# Side-chain substitutions in a nanobody against a PqqD family protein

The site on this HPr-rel-A system PqqD family protein from Burkholderiales posed a mixed chemical problem. Its strands and adjoining helices placed aromatic and aliphatic side chains among charged groups and serines, so a binder had to cover nonpolar surface without depriving polar atoms of partners.

Target sequence: MQYAFNSSRFALRGWIGHGGVVYDDADSALYEVSESAFQLLSLLKDRVNHSPDQSGQTTAQTAAHLAGLLIGETPEDTDIALVSSVLDDLRTMGVVTCRSA

Starting nanobody (VHH): EVQLVESGGGLVQPGGSLTLSCAASGFTVSSYLMAWYRQAPGKKRELVAYIMRYGITGYMDSVKGRFTISRDNAKNSVYLQMNSLRAEDTAVYYCAKMPFLDMVERHHTDNYWGQGTLVTVSS

Folding the sequences together gives this model.
Amino acid sequence: MQYAFNSSRFALRGWIGHGGVVYDDADSALYEVSESAFQLLSLLKDRVNHSPDQSGQTTAQTAAHLAGLLIGETPEDTDIALVSSVLDDLRTMGVVTCRSA
Amino acid sequence: EVQLVESGGGLVQPGGSLTLSCAASGFTVSSYLMAWYRQAPGKKRELVAYIMRYGITGYMDSVKGRFTISRDNAKNSVYLQMNSLRAEDTAVYYCAKMPFLDMVERHHTDNYWGQGTLVTVSS
């Protein structure tokens, strides 16, 4: 599963240390997000990542890769499961889209 | 039970000012994202301004520089100061308690709305 922020419908704003807001341009809906949720959504919106052994030809946006970026080290299975659960909730809301690899 | 009661609407001339108030009960306003929305006749409800738990505020472009959202935690109330009012600001204004998303708890989708207060801007 590869994830992306749904920028065609949603806007993201945030402030370091204070989380942020997600705005649904279709419904005028507004959500406050925690600092951790904001960091996750920011990584998805950025879409840039570089492999240490390769040029940055593709960005891997899997739950495992995102969990590693968020904690700054190799994620444990529990970290990956938490990120996967949050991404599934966001996908159900339409804030995040996904595709099979 | 969550209740939001708006007040302060009325008739005002273009260029005038009004202060809207939102008295909340059943929850603490500083613990949630609070927002003002408005709905003009025949139009969809639109966001106007918001204030986050940490006190950071945001505004839609159409009202930026003219409207100010604030809250008084001791009175458990939220305010919208509206200056330089224009005819297009005519609407029913709603106070709203908005959902919060975090990675520890599942997100909550419940919005709570007041009954609204009418603002009419006419010459």

All structures and outcomes came from computational prediction, and no binding was measured. Each candidate was made from and compared with the incumbent, the best design at that point. Numbering is sequential along each chain and follows no antibody scheme.

## Y54H

The Y54H variant was predicted to engage the target about as strongly as the starting design. In CDR2, Y54 had rested against target H18, whereas the smaller histidine only grazed it. Close packing there appeared dispensable, and the incumbent was kept.

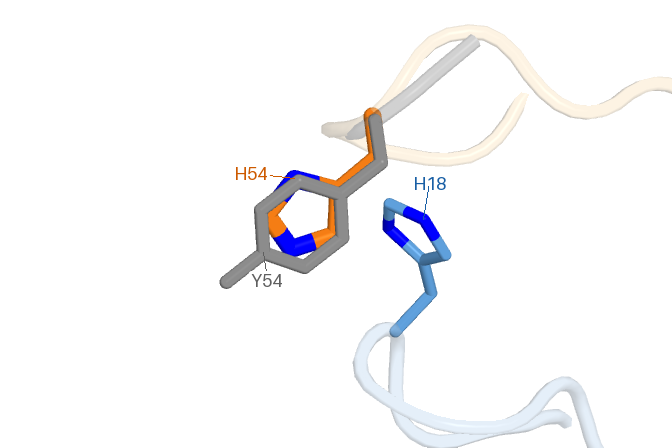
Y54H beside target H18, with the old side chain in gray, the new one in orange and the target in blue. Only one of the repeated predictions is pictured each time, with dashes for its possible hydrogen bonds; only those that persist from model to model count as bonds in the text.

## Y50L

Y50L was expected to weaken binding. The CDR2 tyrosine had covered V21 and L30 on the target's strands, and with leucine the binder could not be placed reliably. Hydrophobic character alone was apparently no substitute for the broad ring, so Y50 stayed.

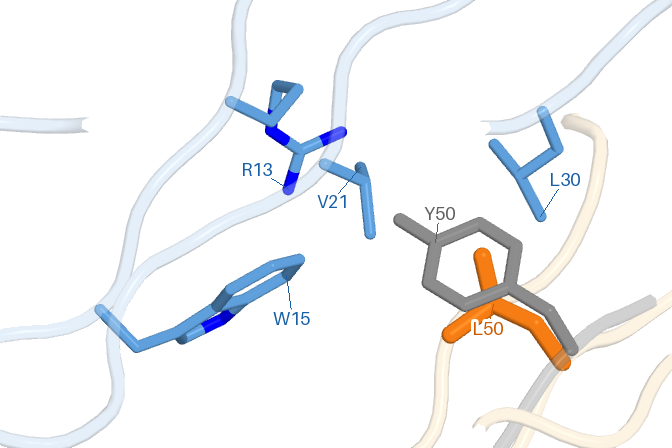
Y50L with target R13, W15, V21 and L30.

## Y50E

For Y50E, the computed verdict was worse. This candidate also lacked a dependable pose, leaving its contacts unknown. A carboxylate would probably be costly to bury against target V21 and L30, and both substitutions were consistent with a need for tyrosine's size and flat shape.

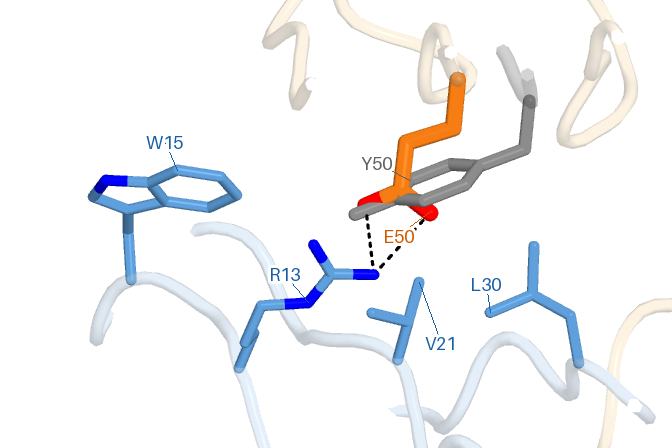
Y50E with target R13, W15, V21 and L30.

## V104Y

The V104Y variant was modelled as binding more strongly than the incumbent. Valine at this CDR3 position had made no lasting contact, while tyrosine reached the target's helical residues S36 and L82. Nearby, binder D102 gained a hydrogen bond to target S36, and binder M103 met target L70. The larger side chain plausibly helped seat the loop against the helices, and V104Y was carried forward.

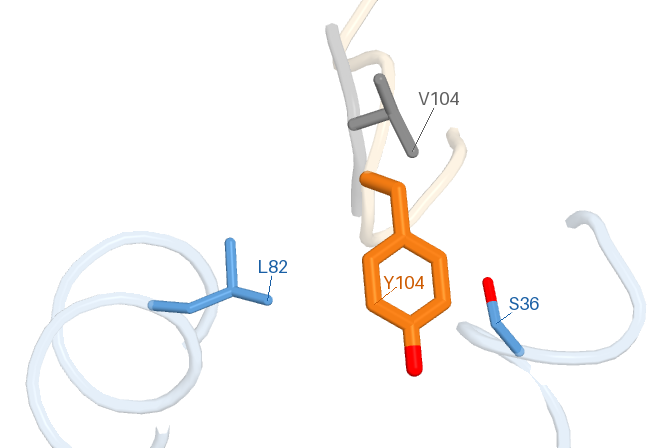
V104Y with target S36 and L82.

## I56W

I56W left predicted binding essentially unchanged. Isoleucine in CDR2 had touched target W15 and H18, but tryptophan kept only W15. Binder L47 and T57 gained backbone hydrogen bonds to target S28 and R13, respectively, while binder M52, D102 and M103 lost their respective contacts with target V21, S36 and L70. These changes may have offset each other, and the mutation was not adopted.

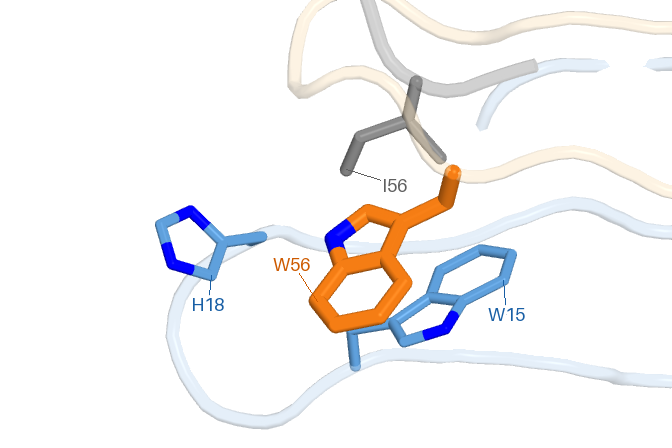
I56W with target W15 and H18.

## I56A

The prediction for I56A was unfavorable. Alanine still touched target W15 but no longer reached H18. In CDR3, D102 lost its hydrogen bonds to target S34 and S36, although M103 gained contact with target L90. A methyl group was probably too small for this aromatic patch, and the incumbent stood.

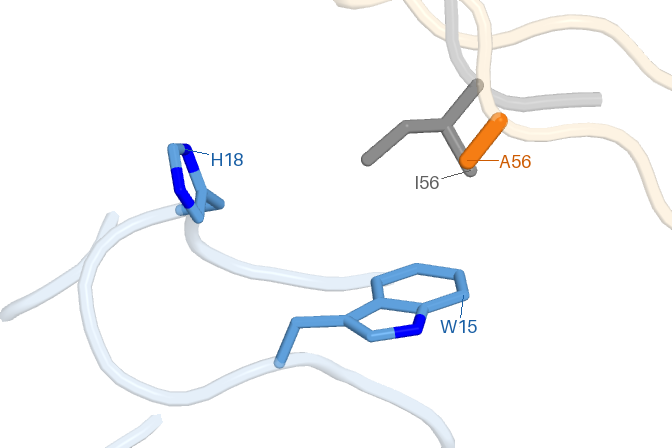
I56A with target W15 and H18.

## R106K

The R106K variant was predicted to bind about as well as the incumbent. Arginine in CDR3 had formed a hydrogen bond with target S85 and a salt bridge with D89, whereas lysine merely brushed S85. Those interactions seemed to matter little, at least while the positive charge remained. R106 was retained.

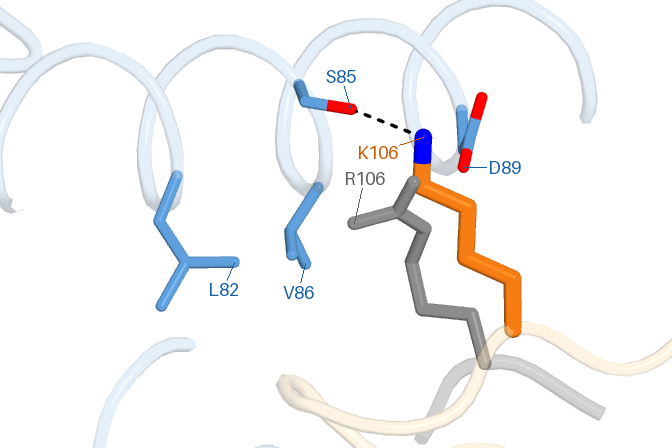
R106K with target L82, S85, V86 and D89.

## L101D

L101D was expected to weaken binding severely. In CDR3, L101 had paired its backbone with those of target E32 and S34 and laid its side chain against V33. The aspartate candidate gave no trustworthy pose and was dropped. A likely cause was the placement of negative charge on nonpolar surface, close to the target's acidic E32.

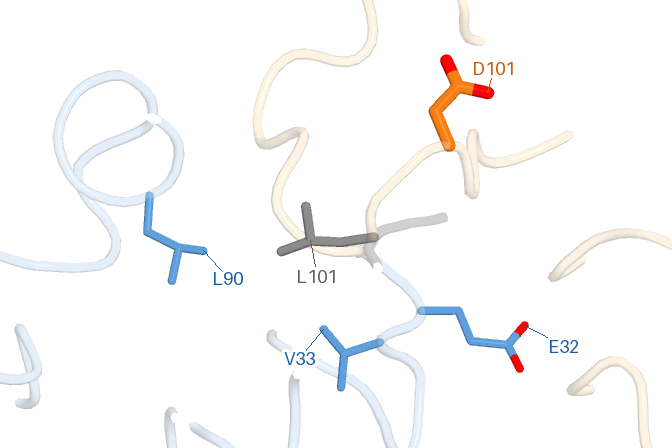
L101D, with the variant laid onto the earlier design's pose, beside target E32, V33 and L90.

## P99V

The computed call on P99V was worse. Binder P99 had lain against target Y31 and shared a backbone hydrogen bond with E32, but with valine the arrangement of the complex was uncertain. Proline restricts backbone rotation and may have held CDR3 in a shape suited to the target strand, and it remained in place.

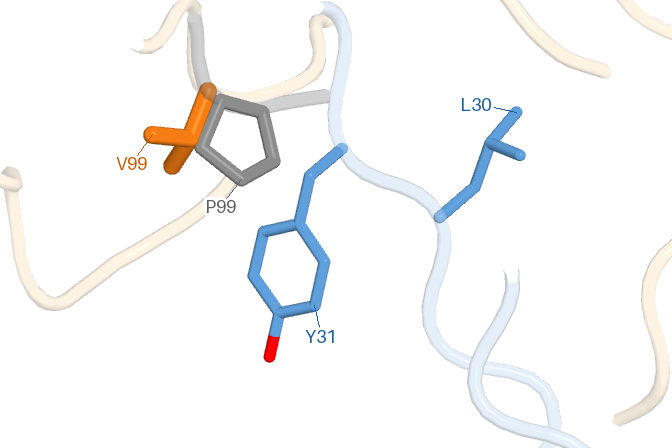
P99V with target L30 and Y31.

## L101R

The L101R variant engaged the target less strongly than the incumbent in the model. Arginine reached target Y31 and M93 and kept the backbone bond to E32, but gave up leucine's contact with V33 and backbone bond to S34. Binder M52 and R53 also stopped packing against target E32. Arginine's long hydrocarbon stem may explain why it fared less badly than aspartate, although neither charge suited the position. The incumbent was unchanged.

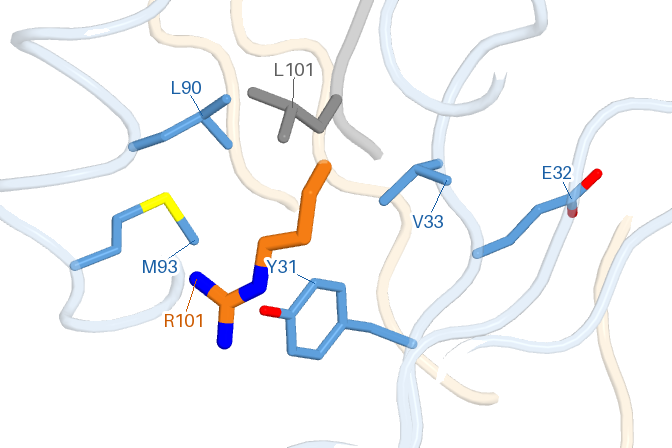
L101R with target Y31, E32, V33, L90 and M93.

## F100L+L101I

F100L+L101I was predicted to strengthen binding. Binder L100 kept phenylalanine's contacts with target E32 and S34 and added V33. Binder I101 preserved the backbone pairing and extended its packing from target V33 to Y31, L90 and M93. The branched aliphatic pair appeared to fit better where strand and helix met. Neither mutation was examined alone, so the gain could not be divided between them, and both were carried forward.

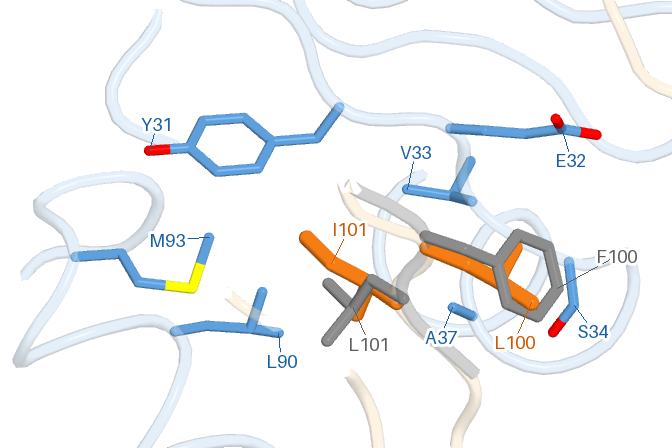
F100L+L101I with target Y31, E32, V33, S34, A37, L90 and M93.

## I56W on the F100L+L101I background

On this background, the prediction for I56W was favorable. Tryptophan now maintained isoleucine's contacts with both target W15 and H18. The backbone hydrogen bonds from binder L47 to target S28 and binder T57 to target R13 appeared again, joined by a hydrogen bond from binder Y50 to R13, while binder R53 lost its packing against target E32. The altered CDR3 may have let the large ring fit with fewer sacrifices elsewhere. This candidate became the incumbent.

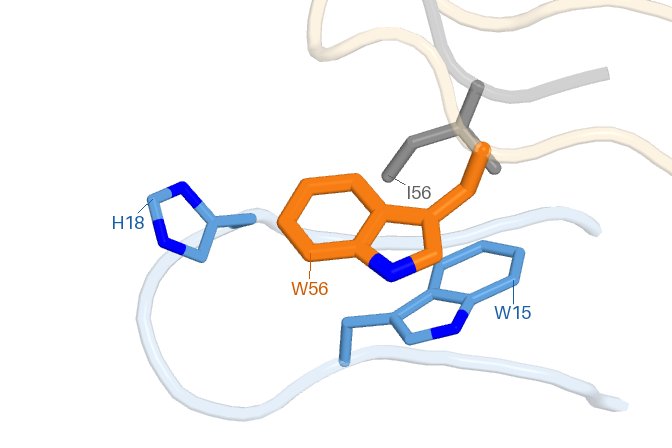
I56W with target W15 and H18.

## Y54D

The Y54D variant was computed to bind less strongly than the incumbent. Aspartate stayed against target H18 and added a hydrogen bond to it, and binder R53 gained contacts with target E32. However, binder L33, Y37 and L47 lost hydrogen bonds to target E32, L30 and S28, respectively. The local gain may have come at the expense of alignment along the strand, and Y54 was kept.

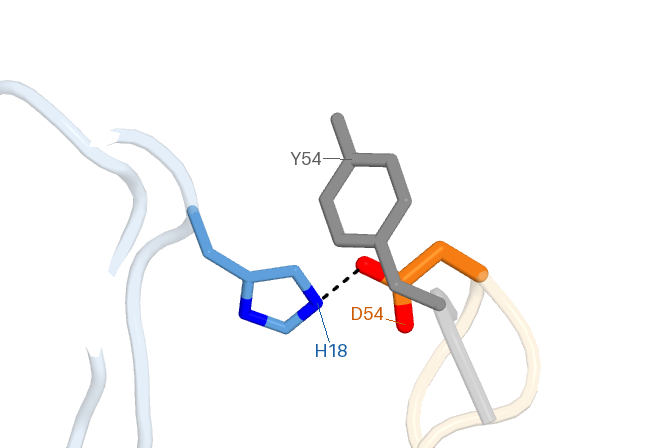
Y54D with target H18.

## W56I+H108G

W56I+H108G was expected to leave binding about the same. Isoleucine touched target W15 but not H18, and glycine in CDR3 lost histidine's marginal contact with target D89. Among other shifts, binder Y50 lost its bond to target R13, while binder R53 and M103 gained contacts with target E32 and L40, respectively. The contacts did not establish why reversing I56W carried no cost, and H108G was never examined alone. Neither mutation was adopted.

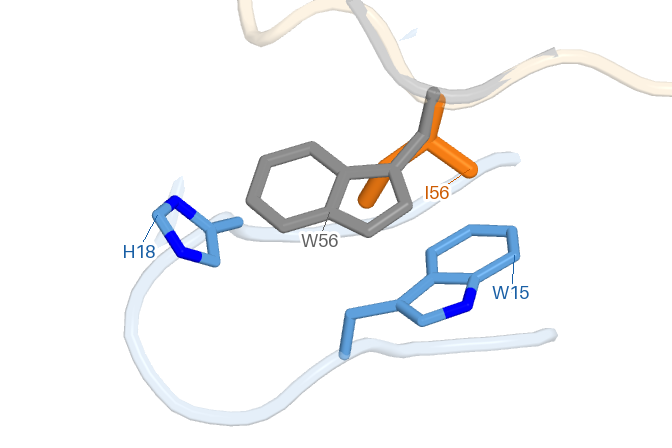
W56I, with the old binder laid onto the new pose, beside target W15 and H18.

## M52T

For M52T, the computed verdict was better. Methionine in CDR2 had contacted target W15 and G20, and threonine kept only W15. Binder Y50 now also reached W15, and binder W56 formed a hydrogen bond with target H18, although binder D102 and M103 lost hydrogen bonds to target S36. The shorter side chain probably gave its aromatic neighbors room to settle. M52T was carried forward.

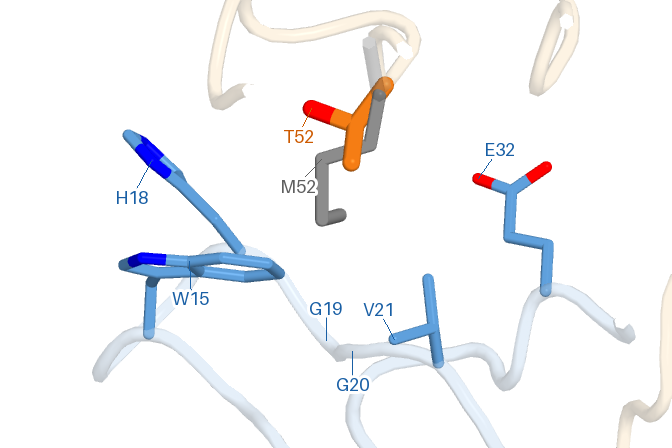
M52T with target W15, H18, G19, G20, V21 and E32.

## G58D+R106T

The G58D+R106T variant was predicted to engage the target less strongly than the incumbent. Binder G58 had only skimmed target R13, and aspartate formed a salt bridge with it. Threonine lost arginine's interactions with target S85 and its salt bridge to D89, which it scarcely reached. Binder Y37, L47 and Y50 also lost hydrogen bonds to target L30, S28 and R13, respectively. Aspartate may have competed with Y50 for R13, but either mutation could have caused the decline, and both were discarded.

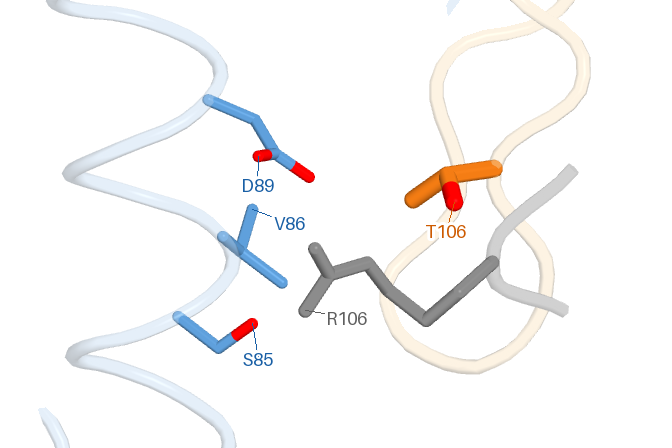
R106T with target S85, V86 and D89.

## M52T+I56W+F100L+L101I+V104Y

The best design of the series combined these mutations and was predicted to bind far better than the starting nanobody, with a confidently modelled interface.

Final sequence: EVQLVESGGGLVQPGGSLTLSCAASGFTVSSYLMAWYRQAPGKKRELVAYITRYGWTGYMDSVKGRFTISRDNAKNSVYLQMNSLRAEDTAVYYCAKMPLIDMYERHHTDNYWGQGTLVTVSS

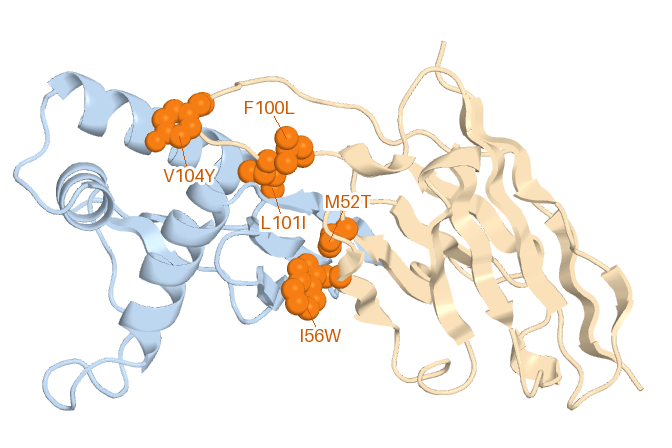
The whole final complex, with the target in pale blue, the binder in pale orange and the side chains that differ from the start as orange spheres.

The predictions favored a CDR3 that paired its backbone with target E32 and S34 and covered the adjacent nonpolar surface. This meant proline at binder position 99, and leucine with isoleucine at 100 and 101, the latter reaching target Y31, V33, L90 and M93. Tyrosine at 104 extended the interface over the helices alongside binder M103. Position 106, near target D89, accepted arginine or lysine.

Over the target's strands, the predictions favored tyrosine at binder position 50, a compact threonine at 52, and tyrosine or histidine at 54. Position 56 needed a substantial hydrophobic side chain against target W15, with tryptophan's advantage depending on the surrounding sequence. Framework residues Y37 and L47 supported this face through hydrogen bonds to the target's S28 to L30 segment.

The changes to avoid, according to the predictions, were charge at binder position 101, especially aspartate, along with leucine or glutamate at 50, valine at 99 and alanine at 56. Y54D and G58D+R106T were also disfavored, each having gained a local polar interaction while hydrogen bonds along the target's strands were lost.